Interviewer: The target is a bacterial antibiotic biosynthesis monooxygenase, with this sequence: MSKTALYVRLEAKPEKAKEVEEFLKNALPLVLAESETITWYALKFTDTAFGIFDSFSSEDGRNSHLKGKVADALFAVADDLLAEQPVIIPVDLLASKIGAESEVAGAQSVNTKKYGLRFIDGL

The binder is an antibody Fv, which starts as: VH: QVQLVQSGAEVKKPGSSVKVSCKASGGTFTDHFVHWVRQAPGQGLEWIGRILAKDGTTNYNQKFKGRATITADKSTSTAYMELSSLRSEDTAVYYCARSSEGGVRIIAYWGQGTLVTVSS VL: QIQLTQSPSSLSASVGDRVTITCSASSSIFFMYWYQQKPGKAPKAWIYYTDDLASGVPSRFSGSGSGTDYTLTISSLQPEDFATYYCQQSKIRPLTFGGGTKVEIK

A model of the two together, with the target as the first chain:
Amino acid sequence: MSKTALYVRLEAKPEKAKEVEEFLKNALPLVLAESETITWYALKFTDTAFGIFDSFSSEDGRNSHLKGKVADALFAVADDLLAEQPVIIPVDLLASKIGAESEVAGAQSVNTKKYGLRFIDGL
Amino acid sequence: QVQLVQSGAEVKKPGSSVKVSCKASGGTFTDHFVHWVRQAPGQGLEWIGRILAKDGTTNYNQKFKGRATITADKSTSTAYMELSSLRSEDTAVYYCARSSEGGVRIIAYWGQGTLVTVSS
Amino acid sequence: QIQLTQSPSSLSASVGDRVTITCSASSSIFFMYWYQQKPGKAPKAWIYYTDDLASGVPSRFSGSGSGTDYTLTISSLQPEDFATYYCQQSKIRPLTFGGGTKVEIK
């Protein structure tokens, strides 16, 4: 099954840019409650341009996120904070990398089985 | 049980204004959008706008911007929609409707409707 | 804004028939919402988020679709189902409704 994701573009009203930034930071606890949301990134491109990139375990997980509390909170404030309505784009995730855990004391994160091609000896 | 009770029917002259009220009961008024939707005789549904009473956030269909004013009174749990510069094509049933507890994007509970007739 | 085109605008059917109503959006949306309206009455929420039945809606109703094309289906039409059905989108303001599909007894 292809991994599913969303790309969201948020263009803030200039006088509301700080509020959009704070909204995104404060959304994290709601996202953490979503078991099918695998990764979630709040993005700042410019002083007024923001975004979200997130990935899901399935298309059903993406739909659950779009029905969820983060999405409701966004739509409740969008007209007040944004210069235009949110741009929400479903995307297929073609490839991804998540870094190895740093908490393994004295051990290296070089297990090629975990990441496949992460560290290929003899290449 | 959520109920929305609207003010009675109105007959108006062209160029005048009308203000329709919508009293909510059986739920938390301030946490939900109240929408206004109209239906001309024999026609479909047309969204006018909405208000969130908690902070006064309003959104209008651009078609009605400048003519429609949506307000709310938290102390009486009542929303209002005022439409000015009335024309005969504004003759319609005007509904208020409240968003669902399950999502701000769902229009779940509807008032009984208020017929506004605009004629000379 | 997003235009919604319902088809058919009306239909006649017998009790027990399978009925399908379509709604096409002028651009892609995430979810379709459906309302039932009987003459002289306010609309009732019927289906939200494309396929979630509102409270009290019989299981003979179902919704489906994605992108621009959505359907409401009644698996076995009952006398109380004769009404007008409207689709609605909430992705982009202004919120817009389809023109309605009137379901009449044959």

How does it sit on the target?

Designer: Its placement is uncertain, so no starting contact can be trusted. Every complex here is a computed model, and every outcome is a prediction rather than a measurement. H: and L: mark the binder's heavy and light chains, and residues without a prefix are the target's. Numbering is sequential along each chain. Each candidate is compared with the parent, the best design so far.

Interviewer: What does H:R105G do in CDR-H3?

Designer: It is predicted to be harmful. Glycine removes a long, positive side chain and loosens the backbone. Either could matter, but neither design is placed reliably enough to say.

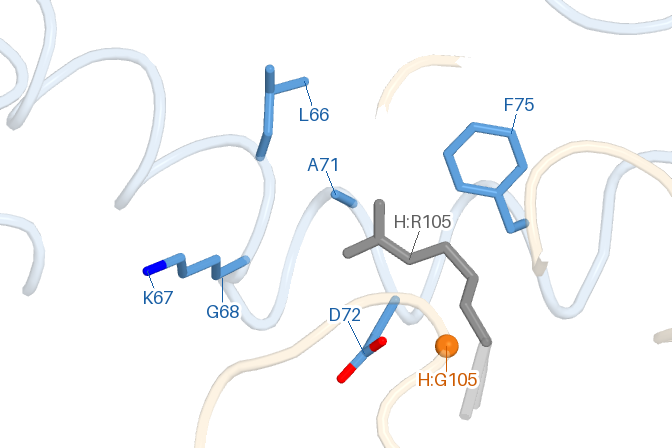
H:R105G is shown with the old side chain gray, the new one orange, and target residues L66, K67, A71, D72 and F75 blue. Here and below, any dashes link polar atoms that lie close in one sampled model; the description keeps to bonds found in a majority of the models.

Interviewer: And L:F31N, in CDR-L1?

Designer: That candidate scores below the parent. An aromatic ring gives way to a small polar amide, so lost hydrophobic surface is a possible cause, though there are no dependable contacts to check.

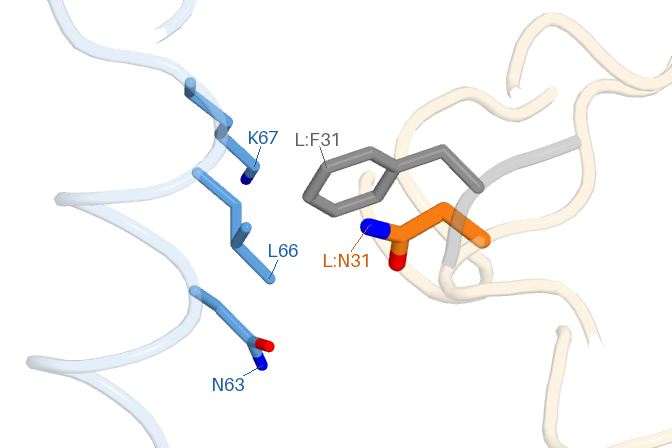
L:F31N is shown with target residues N63, L66 and K67.

Interviewer: What about L:Y49E, in CDR-L2?

Designer: It is predicted to diminish binding. Glutamate both removes a ring and adds negative charge, and with the placement unsettled I cannot separate the two.

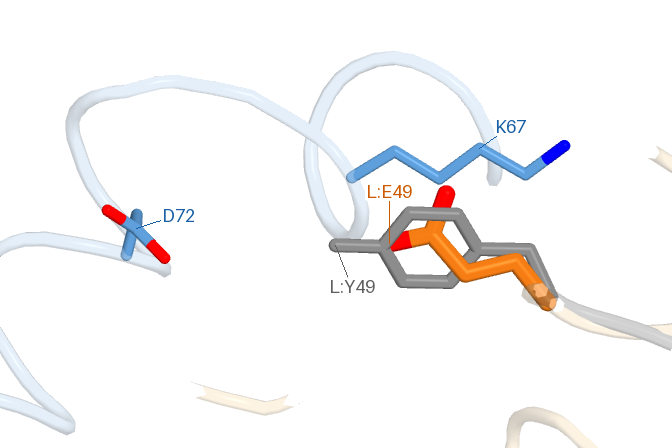
L:Y49E appears with target residues K67 and D72.

Interviewer: How does the shorter acid, L:Y49D, fare?

Designer: It also scores below the parent, again without a trustworthy position. Shortening the acid's reach does not make it a substitute for tyrosine.

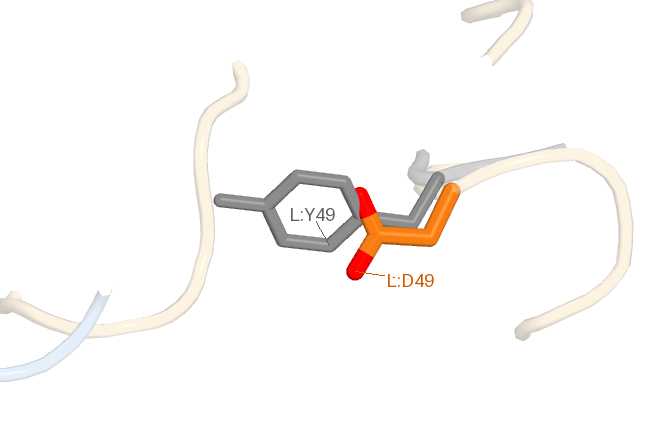
L:Y49D is shown with the old binder laid onto the new pose and no target residue near enough to draw.

Interviewer: And L:Y49G?

Designer: This mutation is predicted to be harmful too. The contacts remain unknown, but glycine adds no charge, so losing tyrosine is the simplest explanation for all three results.

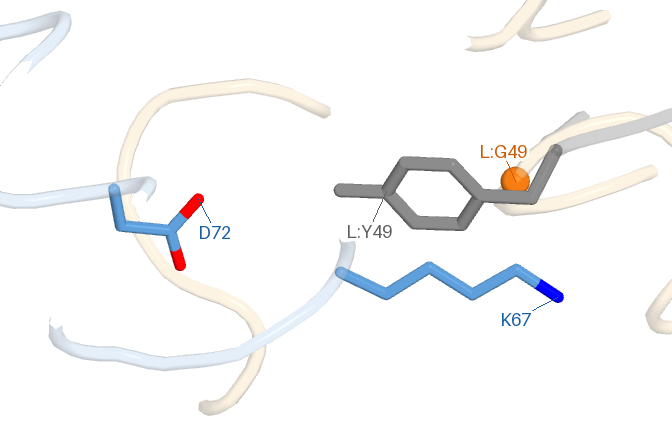
L:Y49G is drawn with target residues K67 and D72.

Interviewer: Back in CDR-H3, what happens with H:R105Q?

Designer: It scores below the parent. Glutamine keeps some length and hydrogen-bonding ability but is neutral. Taken with glycine, this suggests that arginine's charge or reach matters, although the complex is too uncertain to show a partner.

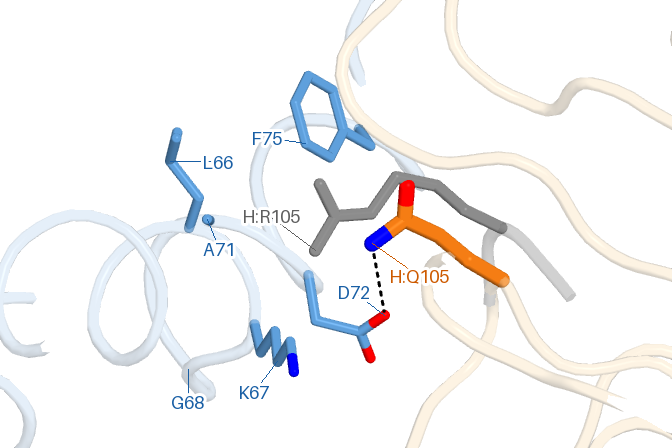
H:R105Q is shown with target residues L66, K67, A71, D72 and F75.

Interviewer: What does L:F31L do?

Designer: It is predicted to diminish binding. Leucine is hydrophobic but smaller and branched, so greasiness alone seems insufficient here. That inference rests on chemistry, since the placement is still doubtful.

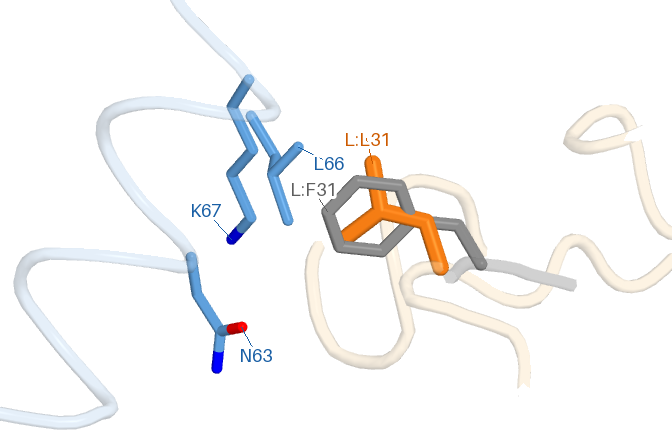
L:F31L appears with target residues N63, L66 and K67.

Interviewer: And the more flexible L:F31M?

Designer: It scores below the parent as well. Methionine can adapt to many surfaces but lacks a flat, rigid face. No reliable contacts show whether that is the reason.

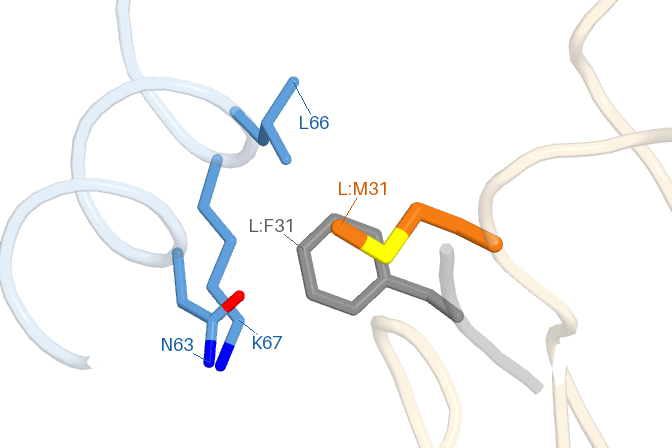
L:F31M is drawn with target residues N63, L66 and K67.

Interviewer: What about L:F31Y, which keeps the ring?

Designer: It is predicted to be harmful, and the binder still has no settled position. Even an added hydroxyl is disfavored, so the four substitutions together suggest a preference for a plain, nonpolar ring. The starting design remains the parent.

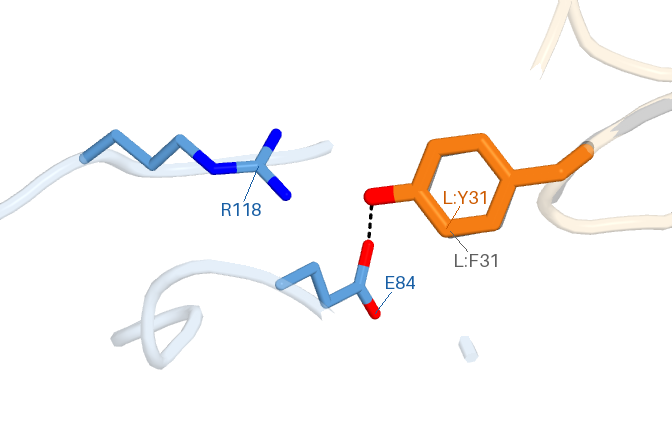
L:F31Y is shown with target residues E84 and R118, with the old binder superimposed on the new pose.

Interviewer: What does H:G103S do in CDR-H3?

Designer: It is predicted to boost binding. The binder now has a credible placement, in which the serine hydrogen-bonds to D72 on a target helix. A small hydroxyl suits that carboxylate, and replacing glycine may also steady the loop. This candidate becomes the parent.

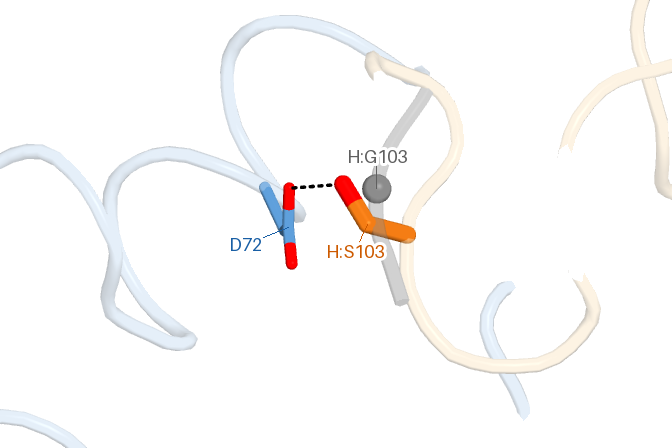
H:G103S is shown with target residue D72, with the old binder laid onto the new pose.

Interviewer: On that parent, how does L:Y49H do?

Designer: It scores below the parent, so tyrosine stays. Both rings rest against the target's K67, so the contacts do not explain the difference. Tyrosine's larger ring may cover the lysine's hydrocarbon stem better, which would also fit the results for the acids and glycine.

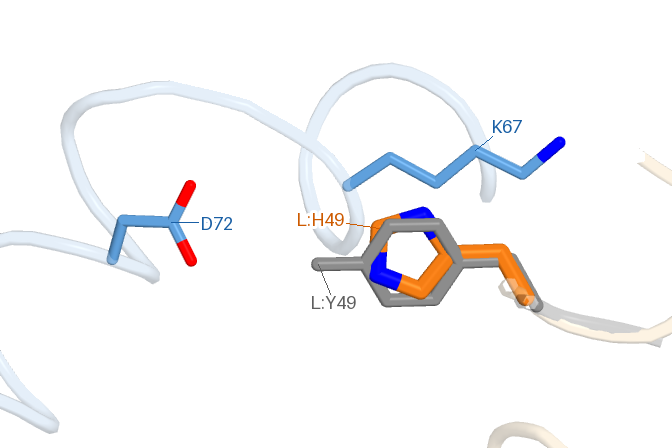
L:Y49H appears with target residues K67 and D72.

Interviewer: What about the charge reversal L:K91D, in CDR-L3?

Designer: It scores far above the parent and is carried forward. The lysine only grazes Q85, and the aspartate only brushes F75 and Q85, so direct contacts hardly explain so large a gain. Elsewhere, H:T57 comes to lie against D80 and L:F30 against the target's L6, while H:N59 loses a hydrogen bond to D79 and L:F31 leaves N63. The effect may be indirect, with the changed charge altering how the loops settle.

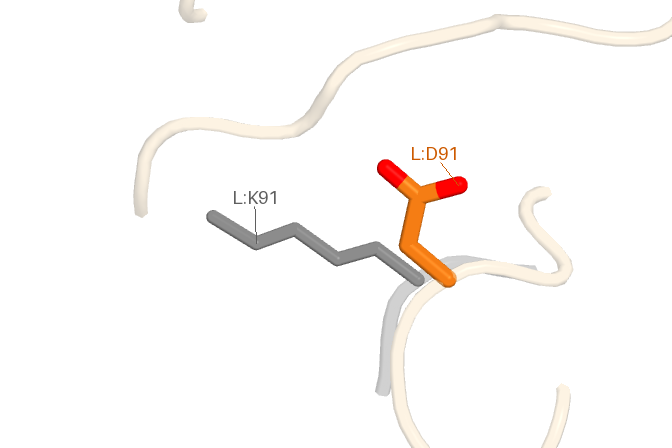
L:K91D is shown with no target residue close enough to draw.

Interviewer: And H:V104T, in CDR-H3?

Designer: It is predicted to diminish binding sharply. Valine makes a backbone hydrogen bond to D72 and nestles against F75 and A76. Threonine keeps that bond, adds another to D72 and leans on it, but gives up F75 and A76. Although the two are similar in size, a hydroxyl probably suits that nonpolar patch less than a methyl does.

Elsewhere, D79 loses its salt bridge with H:R50 and its contact with H:T57. L:I92 gains packing against Q85 and L:R93 against D79, and H:D55 is no longer near the like-charged D80, but these changes apparently do not compensate. Valine stays.

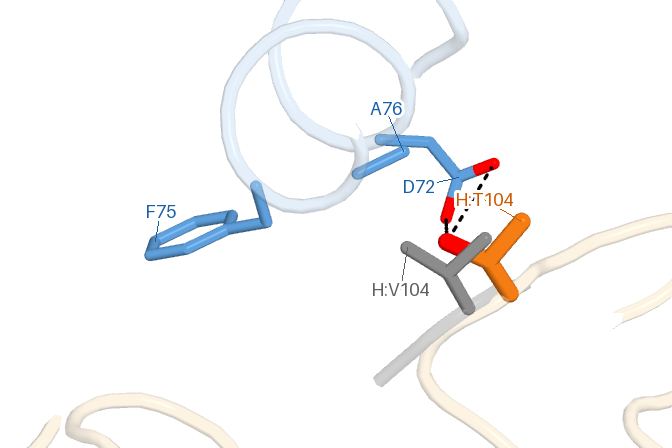
H:V104T is drawn with target residues D72, F75 and A76.

Interviewer: What happens with H:N59F, in CDR-H2?

Designer: This mutation is predicted to be helpful, and it joins the parent. Both side chains lie against D79, and the asparagine in this parent has no hydrogen bond there to sacrifice. The ring may simply offer a broader surface. L:I92 also gains contact with Q85, which could contribute.

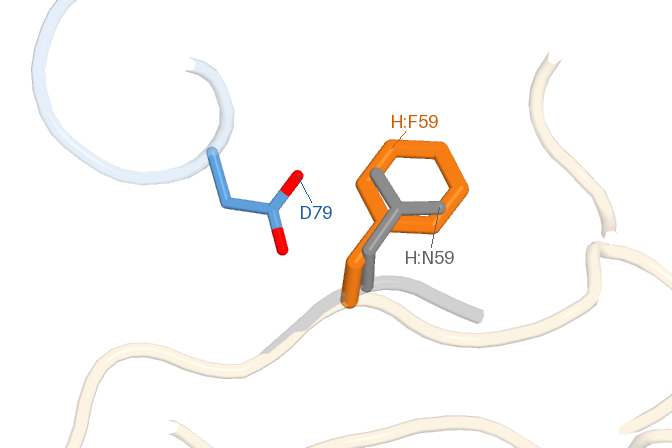
H:N59F appears with target residue D79.

Interviewer: And L:R93Y, in CDR-L3?

Designer: It scores far below the parent, so arginine stays. Both residues lie against Q85, in a target loop, and make a backbone hydrogen bond to it, but only arginine forms a salt bridge with D79. Losing that charge pair is a likely cause. H:T57 also leaves D79 and L:D51 loses its salt bridge with K67, while L:F31 regains contact with N63.

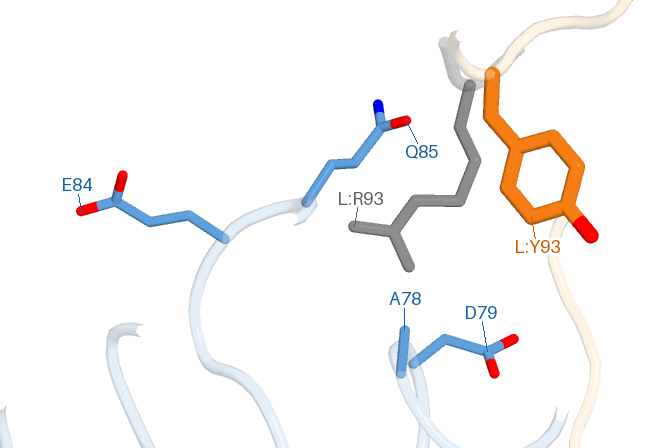
L:R93Y is shown with target residues A78, D79, E84 and Q85.

Interviewer: Which design is best overall?

Designer: The one carrying H:G103S, L:K91D and H:N59F. It scores far above the start, and its interface is modelled with confidence. Its sequence is: VH: QVQLVQSGAEVKKPGSSVKVSCKASGGTFTDHFVHWVRQAPGQGLEWIGRILAKDGTTFYNQKFKGRATITADKSTSTAYMELSSLRSEDTAVYYCARSSEGSVRIIAYWGQGTLVTVSS VL: QIQLTQSPSSLSASVGDRVTITCSASSSIFFMYWYQQKPGKAPKAWIYYTDDLASGVPSRFSGSGSGTDYTLTISSLQPEDFATYYCQQSDIRPLTFGGGTKVEIK

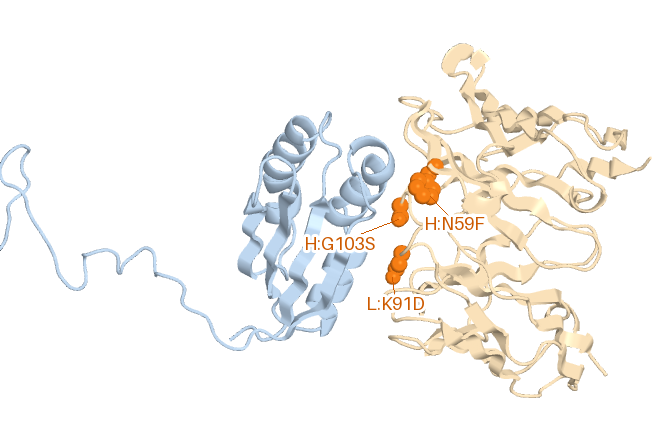
The whole final complex is shown with the target pale blue, the binder pale orange, and the side chains that differ from the start as orange spheres.

Interviewer: So what does this target want from a binder?

Designer: The predictions favor complementary charges around nonpolar packing, mostly on the target's helical surface. D79 takes salt bridges from H:R50 and L:R93, with H:T57 and H:F59 lying against it. D72 takes a salt bridge from H:R105 and a hydrogen bond from the small hydroxyl of H:S103. H:R105 also reaches the backbone of L66 and lies along A71 and F75. The positive K67 pairs with the acids L:D51 and L:D52.

For packing, they favor nonpolar H:V104 against F75 and A76, with H:F33 also on A76. On the light chain, L:F30 covers L66, I88 and P90, L:F31 meets L66 and K67, L:Y49 rests on K67, and L:I92 on Q85. Some of these positions are never varied, so their roles rest on the modelled contacts alone. Aspartate is strongly preferred to lysine at L:91, despite scarcely meeting the target.

The predictions argue against removing the arginines at H:105 and L:93, replacing the particular rings at L:31 and L:49, or trading the nonpolar packing at H:104 for an extra hydrogen bond.